The target is ClpS, the ATP-dependent Clp protease adapter protein of Bordetella bronchiseptica: MSSTLDTQHDVVVEKQPARTAPPPMYQVVLLNDDYTPMEFVVKVLQKFFGKNSEDATRIMLQVHHEGRAVCGVYPRDLAATRIAQVSQYARARQHPLQCIMEPA

The starting binder is a 118-residue nanobody: QVQLVESGGGLVQAGGSLRLSCAASGFTFSDYINAWFRRAPGKEREFVAAITPGGRNTFYTDSVKGRFTISRDHAKNTVSLQMNSLRPEDTAVYYCATIDFEKRKIYWGQGTRVTVSA

Predicted starting complex, target first:
């Protein structure tokens, strides 16, 4: 029986139904302010959003030029965690940098 | 094809001045953010100055504020960096850059060397 060639009978199993829709995704966004140093914004982008120096600087300049920039896209819990980490890091260094999330 | 060519680097004594220039072909500078970056020996490339498209907003890293001035000449399609009161810490290869936010791309020049002797 388990001799085994039963593998052909399992070829077209209707897939198990997808149990959940993909999780909703959120954009994490930095907002411009007149007080947070540019070098600090670059550091935040590298430390918490994994940006290399070039991309971190580009995004920092976008924040200054456009007033805001997207830093990453995450499921809700991870987006909230990144926002909390950034806020704690900035406030510990007395910077008013704001980081928010929006539906992607 | 986008090309950026820097000029004006050289050797200067501390306290001196240099003017860097960047000429563009294949695009018009005023449509983009234009920037200068620099890479000191043993360090990563770092932001120095930027100027916005069509606007008069300029941005500088803190260590160069009041000493460096970025400007654009529309008629010549060039971007310049006037560097005054130079310090040995300003020694680096300076790169012209153009930033396209829609394509998420930075276009780089080849760099021009600036050496500031004590």
């Amino acid at each position: 029986m388990s001799s085994t060639l039963d593998t052909q009978h399992d070829v077209v199993v209707e897939k198990q139904p997808a149990r959940t829709a993909p999780p909703p995704m959120y954009q994490v966004v930095l907002l411009n302010d007149d007080y947070t140093p540019m070098e600090f914004v670059v550091k935040v982008l590298q430390k918490f959003f994994g940006k290399n120096s070039e991309d971190a600087t580009r995004i920092m300049l976008q924040v200054h030029h456009e007033g805001r920039a997207v830093c990453g896209v995450y499921p809700r819990d991870l987006a909230a965690t990144r926002i909390a980490q950034v806020s704690q890091y900035a406030r510990a260094r007395q910077h008013p940098l704001q980081c928010i999330m929006e539906p992607a | 094809q986008v090309q950026l060519v820097e000029s004006g680097g050289g050797l200067v004594q501390a306290g001196g001045s240099l003017r860097l220039s960047c000429a563009a072909s294949g695009f018009t500078f005023s449509d983009y953010i234009n920037a200068w970056f620099r890479r000191a020996p043993g360090k990563e490339r770092e932001f120095v100055a930027a100027i916005t498209p069509g606007g008069r907003n300029t941005f500088y890293t803190d260590s160069v504020k009041g000493r460096f001035t970025i400007s654009r000449d529309h008629a010549k399609n060039t971007v310049s960096l006037q560097m005054n009161s130079l310090r040995p810490e300003d020694t680096a290869v300076y790169y012209c850059a153009t930033i396209d936010f829609e394509k998420r791309k930075i276009y780089w020049g080849q760099g021009t060397r600036v050496t500031v002797s004590a």

The site is helical, comprising target M38 and E39 and a stretch from S53 to E66. Numbering runs sequentially along each chain rather than by an antibody scheme. All structures and binding changes here are computed predictions, with nothing measured in the lab.

## Glutamine at 33

Binder I33, in CDR1, rests against target H65. Would I33→Q make the binder better?

Probably not; it looks worse. The variant has no reliably predicted placement, so one can only infer that a flexible amide suits the histidine ring less well.

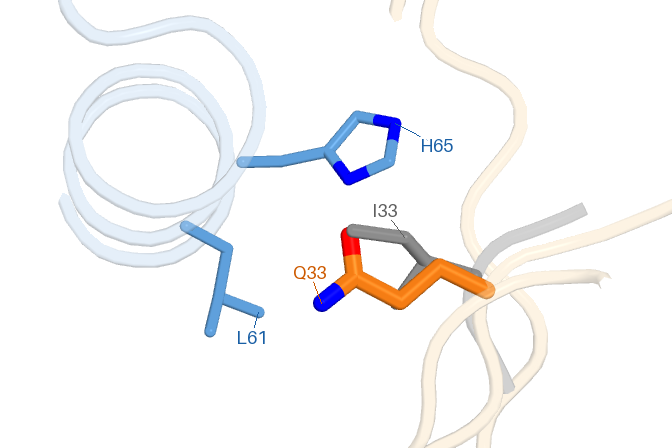
I33→Q beside target L61 and H65, with the old side chain gray, the new one orange and target residues blue. These views use one predicted model apiece and draw its polar contacts as dashes; the text goes by what most predictions agree on, which may be fewer bonds.

## Glutamate at 99

Binder I99, in CDR3, lies against target R58. If I introduce I99→E, does binding go down?

Yes, it is predicted to drop sharply. Glutamate could in principle pair with arginine, but no dependable binding arrangement emerges. Burying a charge may cost more than that pairing returns.

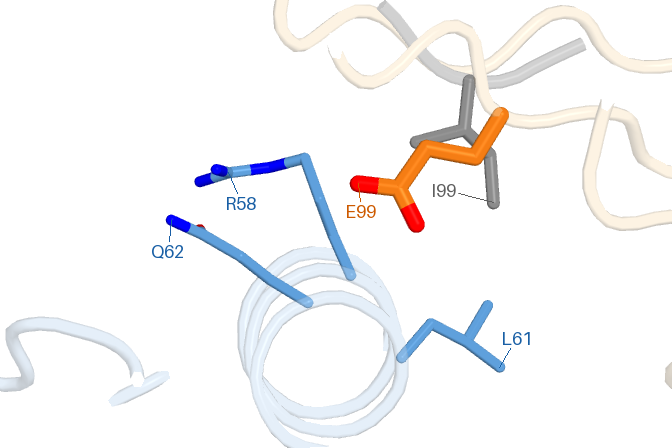
I99→E with target R58, L61 and Q62.

## Histidine at 106

Binder I106, in CDR3, touches target E54 and R58. Does the I106→H variant bind less or more avidly than the running best?

About equally, by prediction, so isoleucine stays. Histidine keeps those contacts, reaches target D55 and hydrogen-bonds to the E54 backbone, while binder I33 loses target H65. The gains and loss may cancel.

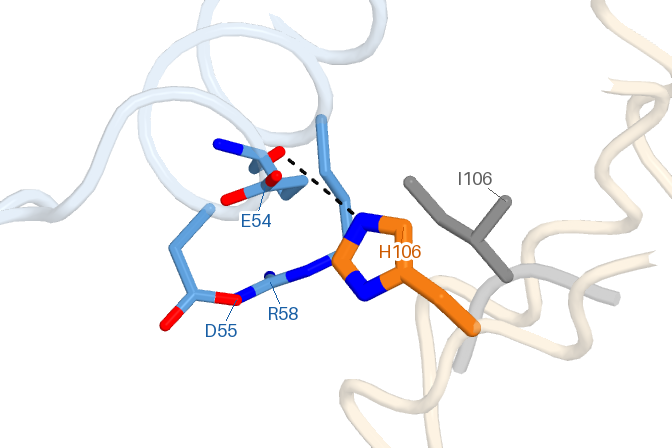
I106→H with target E54, D55 and R58.

## Histidine at 101

Binder F101, in CDR3, spans target R58, L61, Q62 and H65. Is the F101→H variant likely to gain or lose affinity?

It is likely to lose a great deal. Where the binder then sits is uncertain, but a smaller, more polar ring may be a poor cover for this patch.

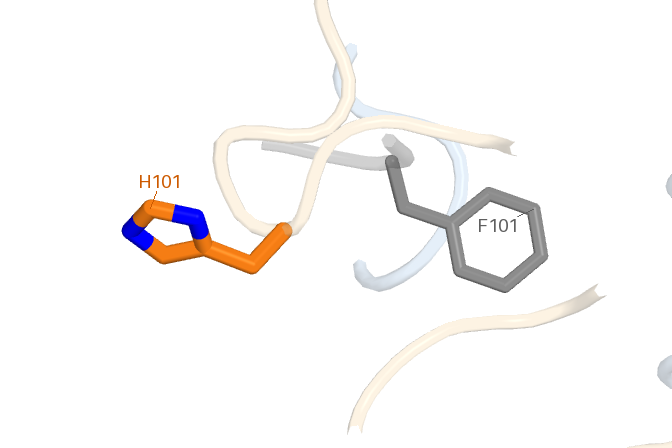
F101→H, with the old binder laid onto the new pose and no target residue near enough to draw.

## Proline at 104

Binder R104, in CDR3, leans on target R58. Would R104→P improve the binder?

Probably, yes, and this variant becomes the running best. Proline still touches R58, and binder F101 now reaches target E66. Removing a positive charge beside an arginine may help, as may stiffening the loop.

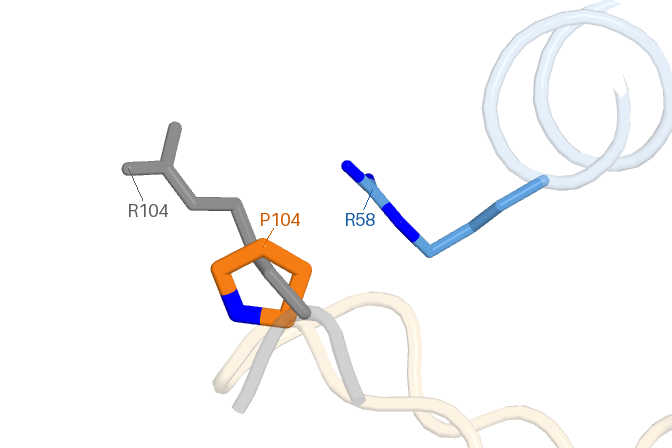
R104→P with target R58.

## Leucine at 52

Binder T52, in CDR2, now only grazes target H65. If I introduce T52→L, does binding fall?

No, it is predicted to hold steady, and threonine stays. Leucine settles against H65, and binder F37 gains target E54. Perhaps offsetting this, binder F47, F101 and P104 lose target L61, E66 and R58, respectively.

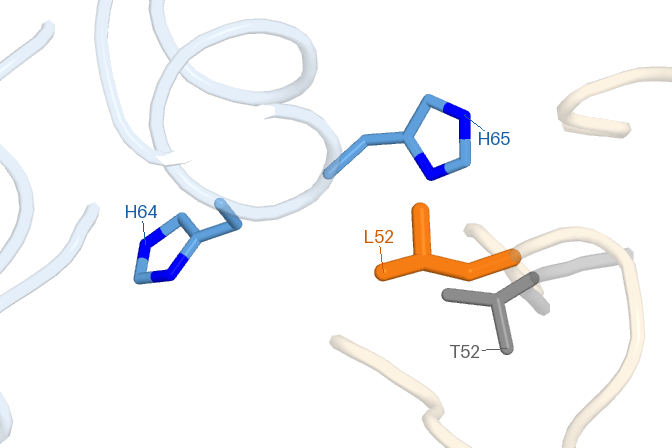
T52→L with target H64 and H65.

## Methionine at 99

Binder I99 still contacts target R58. Does the I99→M variant bind less or more avidly than the running best?

Less avidly, by prediction. Methionine keeps the contact, binder F101 adds a backbone hydrogen bond to R58, and binder F37 gains target E54. However, binder I33 leaves target H65, and binder F47 leaves target M38 and L61. Taken with the glutamate result, this suggests a preference for a compact, branched hydrophobe.

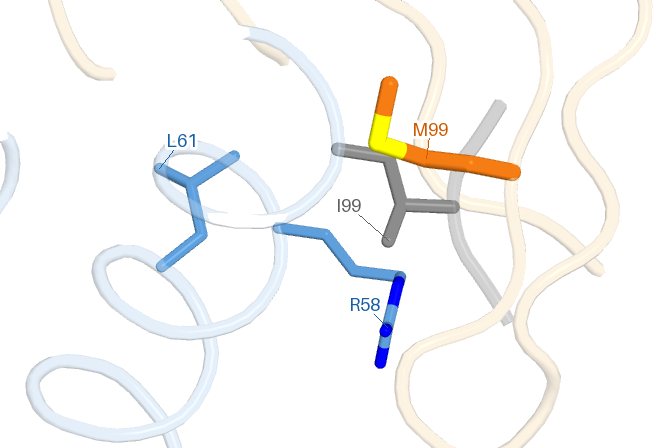
I99→M with target R58 and L61.

## Tyrosine at 33

In the running best, binder I33 touches target H65. Is the I33→Y variant likely to gain or lose affinity?

It is likely to gain a great deal, and Y33 joins P104 in the running best. Tyrosine lies against target L61 and H65 and hydrogen-bonds to H65. Elsewhere, binder F37 gains target E54, binder F47 loses target M38 and L61, and binder P53 loses H65. A broad ring with a polar tip seems well matched to a leucine beside a histidine.

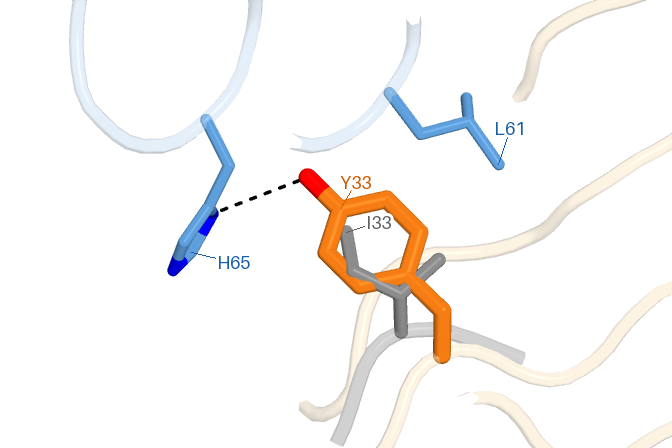
I33→Y with target L61 and H65.

## Methionine at 59

Binder F59, in CDR2, covers target M38, L61 and H64. Would F59→M make the binder better?

Probably not; it looks far worse. Methionine reaches the same residues, but binder Y33 loses L61 and moves its hydrogen bond from target H65 to H64. Binder F47 regains M38 and L61, while binder F37 loses target E54. The rigid phenyl ring may help hold its neighbours in place.

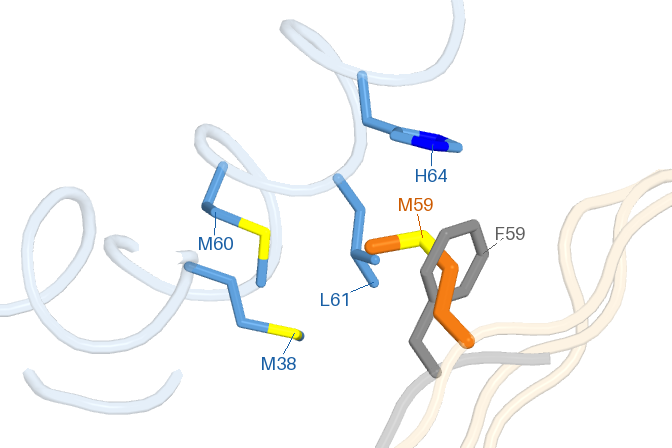
F59→M with target M38, M60, L61 and H64.

## Glutamate at 101

Binder F101 lies across target R58, L61, Q62 and H65. If I introduce F101→E, does binding go down?

Yes, predicted binding falls steeply, and the modelled complex is too uncertain to read. Glutamate gives up the aromatic surface and would bring negative charge near target L61 and E66, which is plausibly unfavourable.

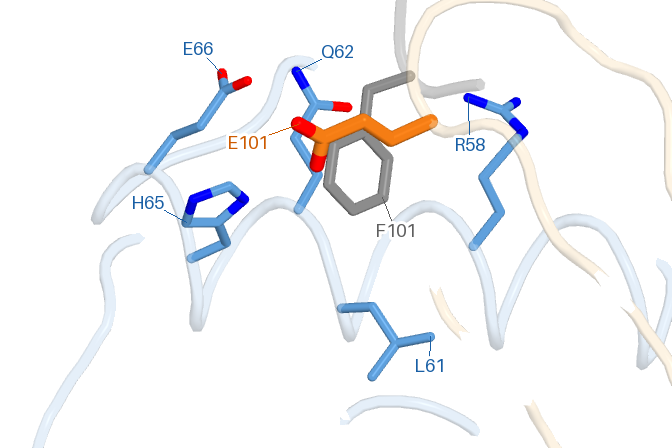
F101→E with target R58, L61, Q62, H65 and E66.

## Serine at 33

Binder Y33 contacts target L61 and H65, hydrogen-bonding to the latter. Does the Y33→S variant bind less or more avidly than the running best?

It is expected to bind less avidly. Serine only brushes L61, and binder F101 loses target R58, although binder F47 and P53 regain target M38 and H65, respectively. A hydroxyl seems insufficient without the ring's reach and surface.

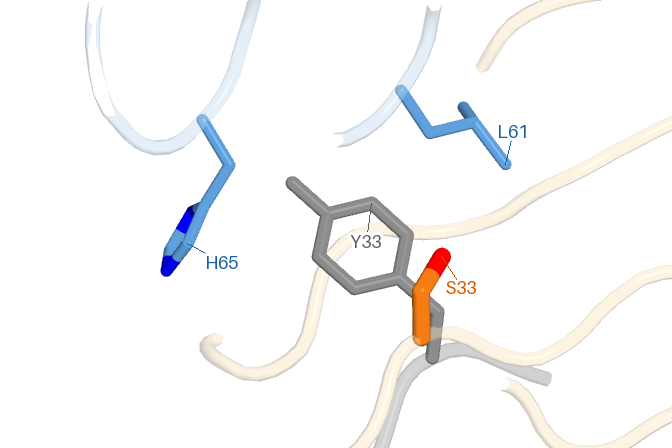
Y33→S with target L61 and H65.

## Leucine at 59

Binder F59 sits against target M38, L61 and H64. Is the F59→L variant likely to gain or lose affinity?

A large loss is likely. Leucine keeps only H64, and binder A50 loses L61. As with methionine, the hydrogen bond from binder Y33 shifts from target H65 to H64. Hydrophobicity alone apparently cannot replace the flat ring.

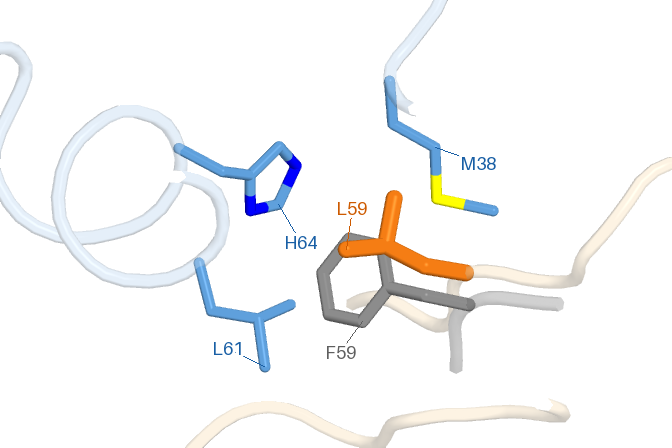
F59→L with target M38, L61 and H64.

## Serine at 52

Binder T52 has no consistent contact with the target in the running best. Would T52→S make the binder better?

Probably, yes, so S52 is carried forward with Y33 and P104. Serine makes no lasting contact either, but binder F47 regains target M38 and binder P53 regains target H65. Direct contacts do not explain the gain; a smaller side chain may let CDR2 settle differently.

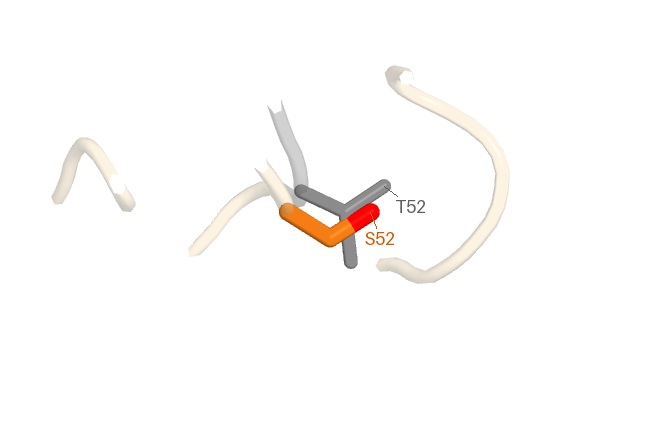
T52→S, with no target residue near enough to draw.

## Asparagine at 59

Binder F59 still bridges target M38, L61 and H64. If I introduce F59→N, does binding weaken?

Yes, it is predicted to drop. Asparagine retains only M38, and binder Y33 loses its hydrogen bond to target H65. Every substitution tried at 59 breaks that bond, suggesting that the two aromatic residues work together.

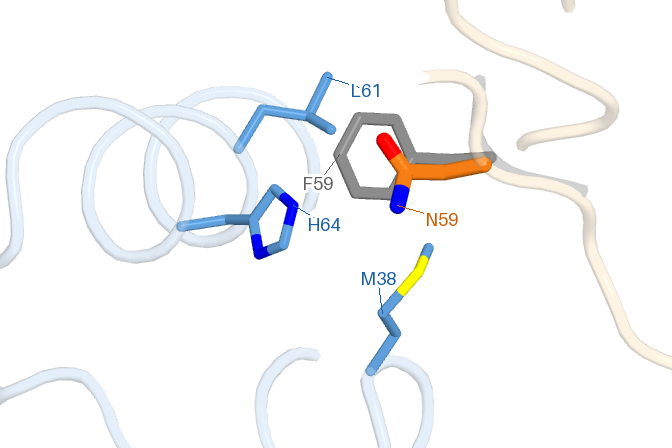
F59→N with target M38, L61 and H64.

## Asparagine at 101

Binder F101 remains against target R58, L61, Q62 and H65. Does the F101→N variant bind less or more avidly than the running best?

Far less avidly, by prediction. Asparagine touches and hydrogen-bonds to H65 but abandons the rest. Binder Y33 switches its hydrogen bond to target H64, and binder P104 loses R58. A polar link appears to be poor compensation for broad nonpolar coverage.

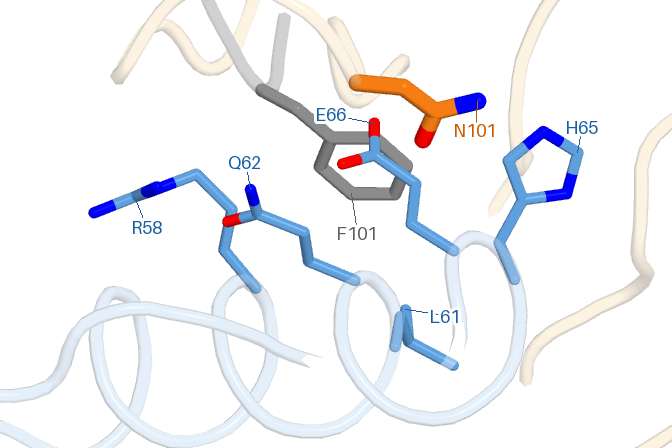
F101→N with target R58, L61, Q62, H65 and E66.

## Tyrosine at 53

Binder P53, in CDR2, touches target H65. Is the P53→Y variant likely to gain or lose affinity?

Likely neither; affinity probably holds, and proline stays. Tyrosine finds no stable partner on the target, while binder R45 comes to rest against target E54. The contact from position 53 seems dispensable.

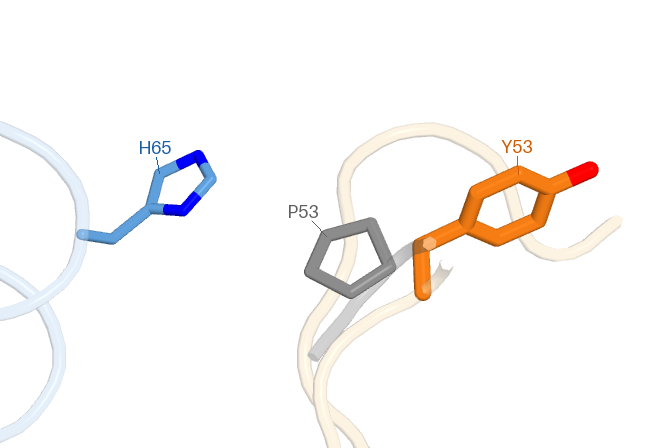
P53→Y with target H65.

## What the target wants

The overall best design, predicted to be far better than the start, carries I33→Y/T52→S/R104→P: QVQLVESGGGLVQAGGSLRLSCAASGFTFSDYYNAWFRRAPGKEREFVAAISPGGRNTFYTDSVKGRFTISRDHAKNTVSLQMNSLRPEDTAVYYCATIDFEKPKIYWGQGTRVTVSA

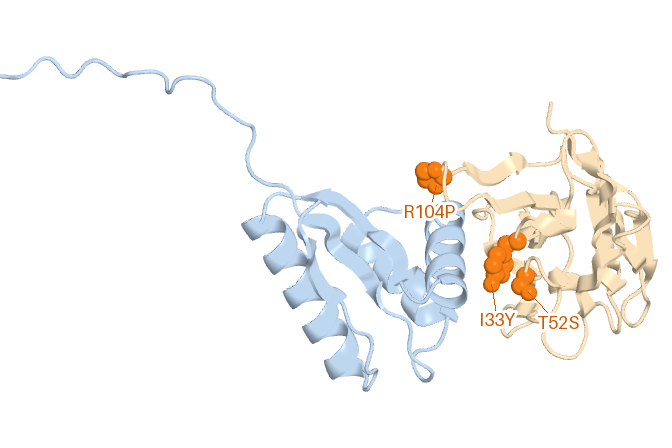
The whole final complex, with the target pale blue, the binder pale orange and the side chains changed from the start as orange spheres.

The predictions favour aromatic side chains around target L61: tyrosine at binder 33, hydrogen-bonded to target H65, phenylalanine at 59 over target M38 and H64, and phenylalanine at 101 along target R58, Q62 and H65. Beside R58 they favour compact, uncharged residues, with isoleucine at binder 99 and proline at 104. Serine at binder 52 appears to help indirectly.

The binder's framework supplies further modelled contacts, untested by substitution. Its F37, F47 and W108 together cover target M38, E54 and T57, its R45 forms a salt bridge with target E54, and its T61 and D62 hydrogen-bond to target E39.

The predictions argue against aliphatic or polar replacements at binder 59, polar or charged ones at 101, glutamine or serine at 33, and glutamate or methionine at 99. Leucine at 52, tyrosine at 53 and histidine at 106 appear tolerated but bring no predicted gain.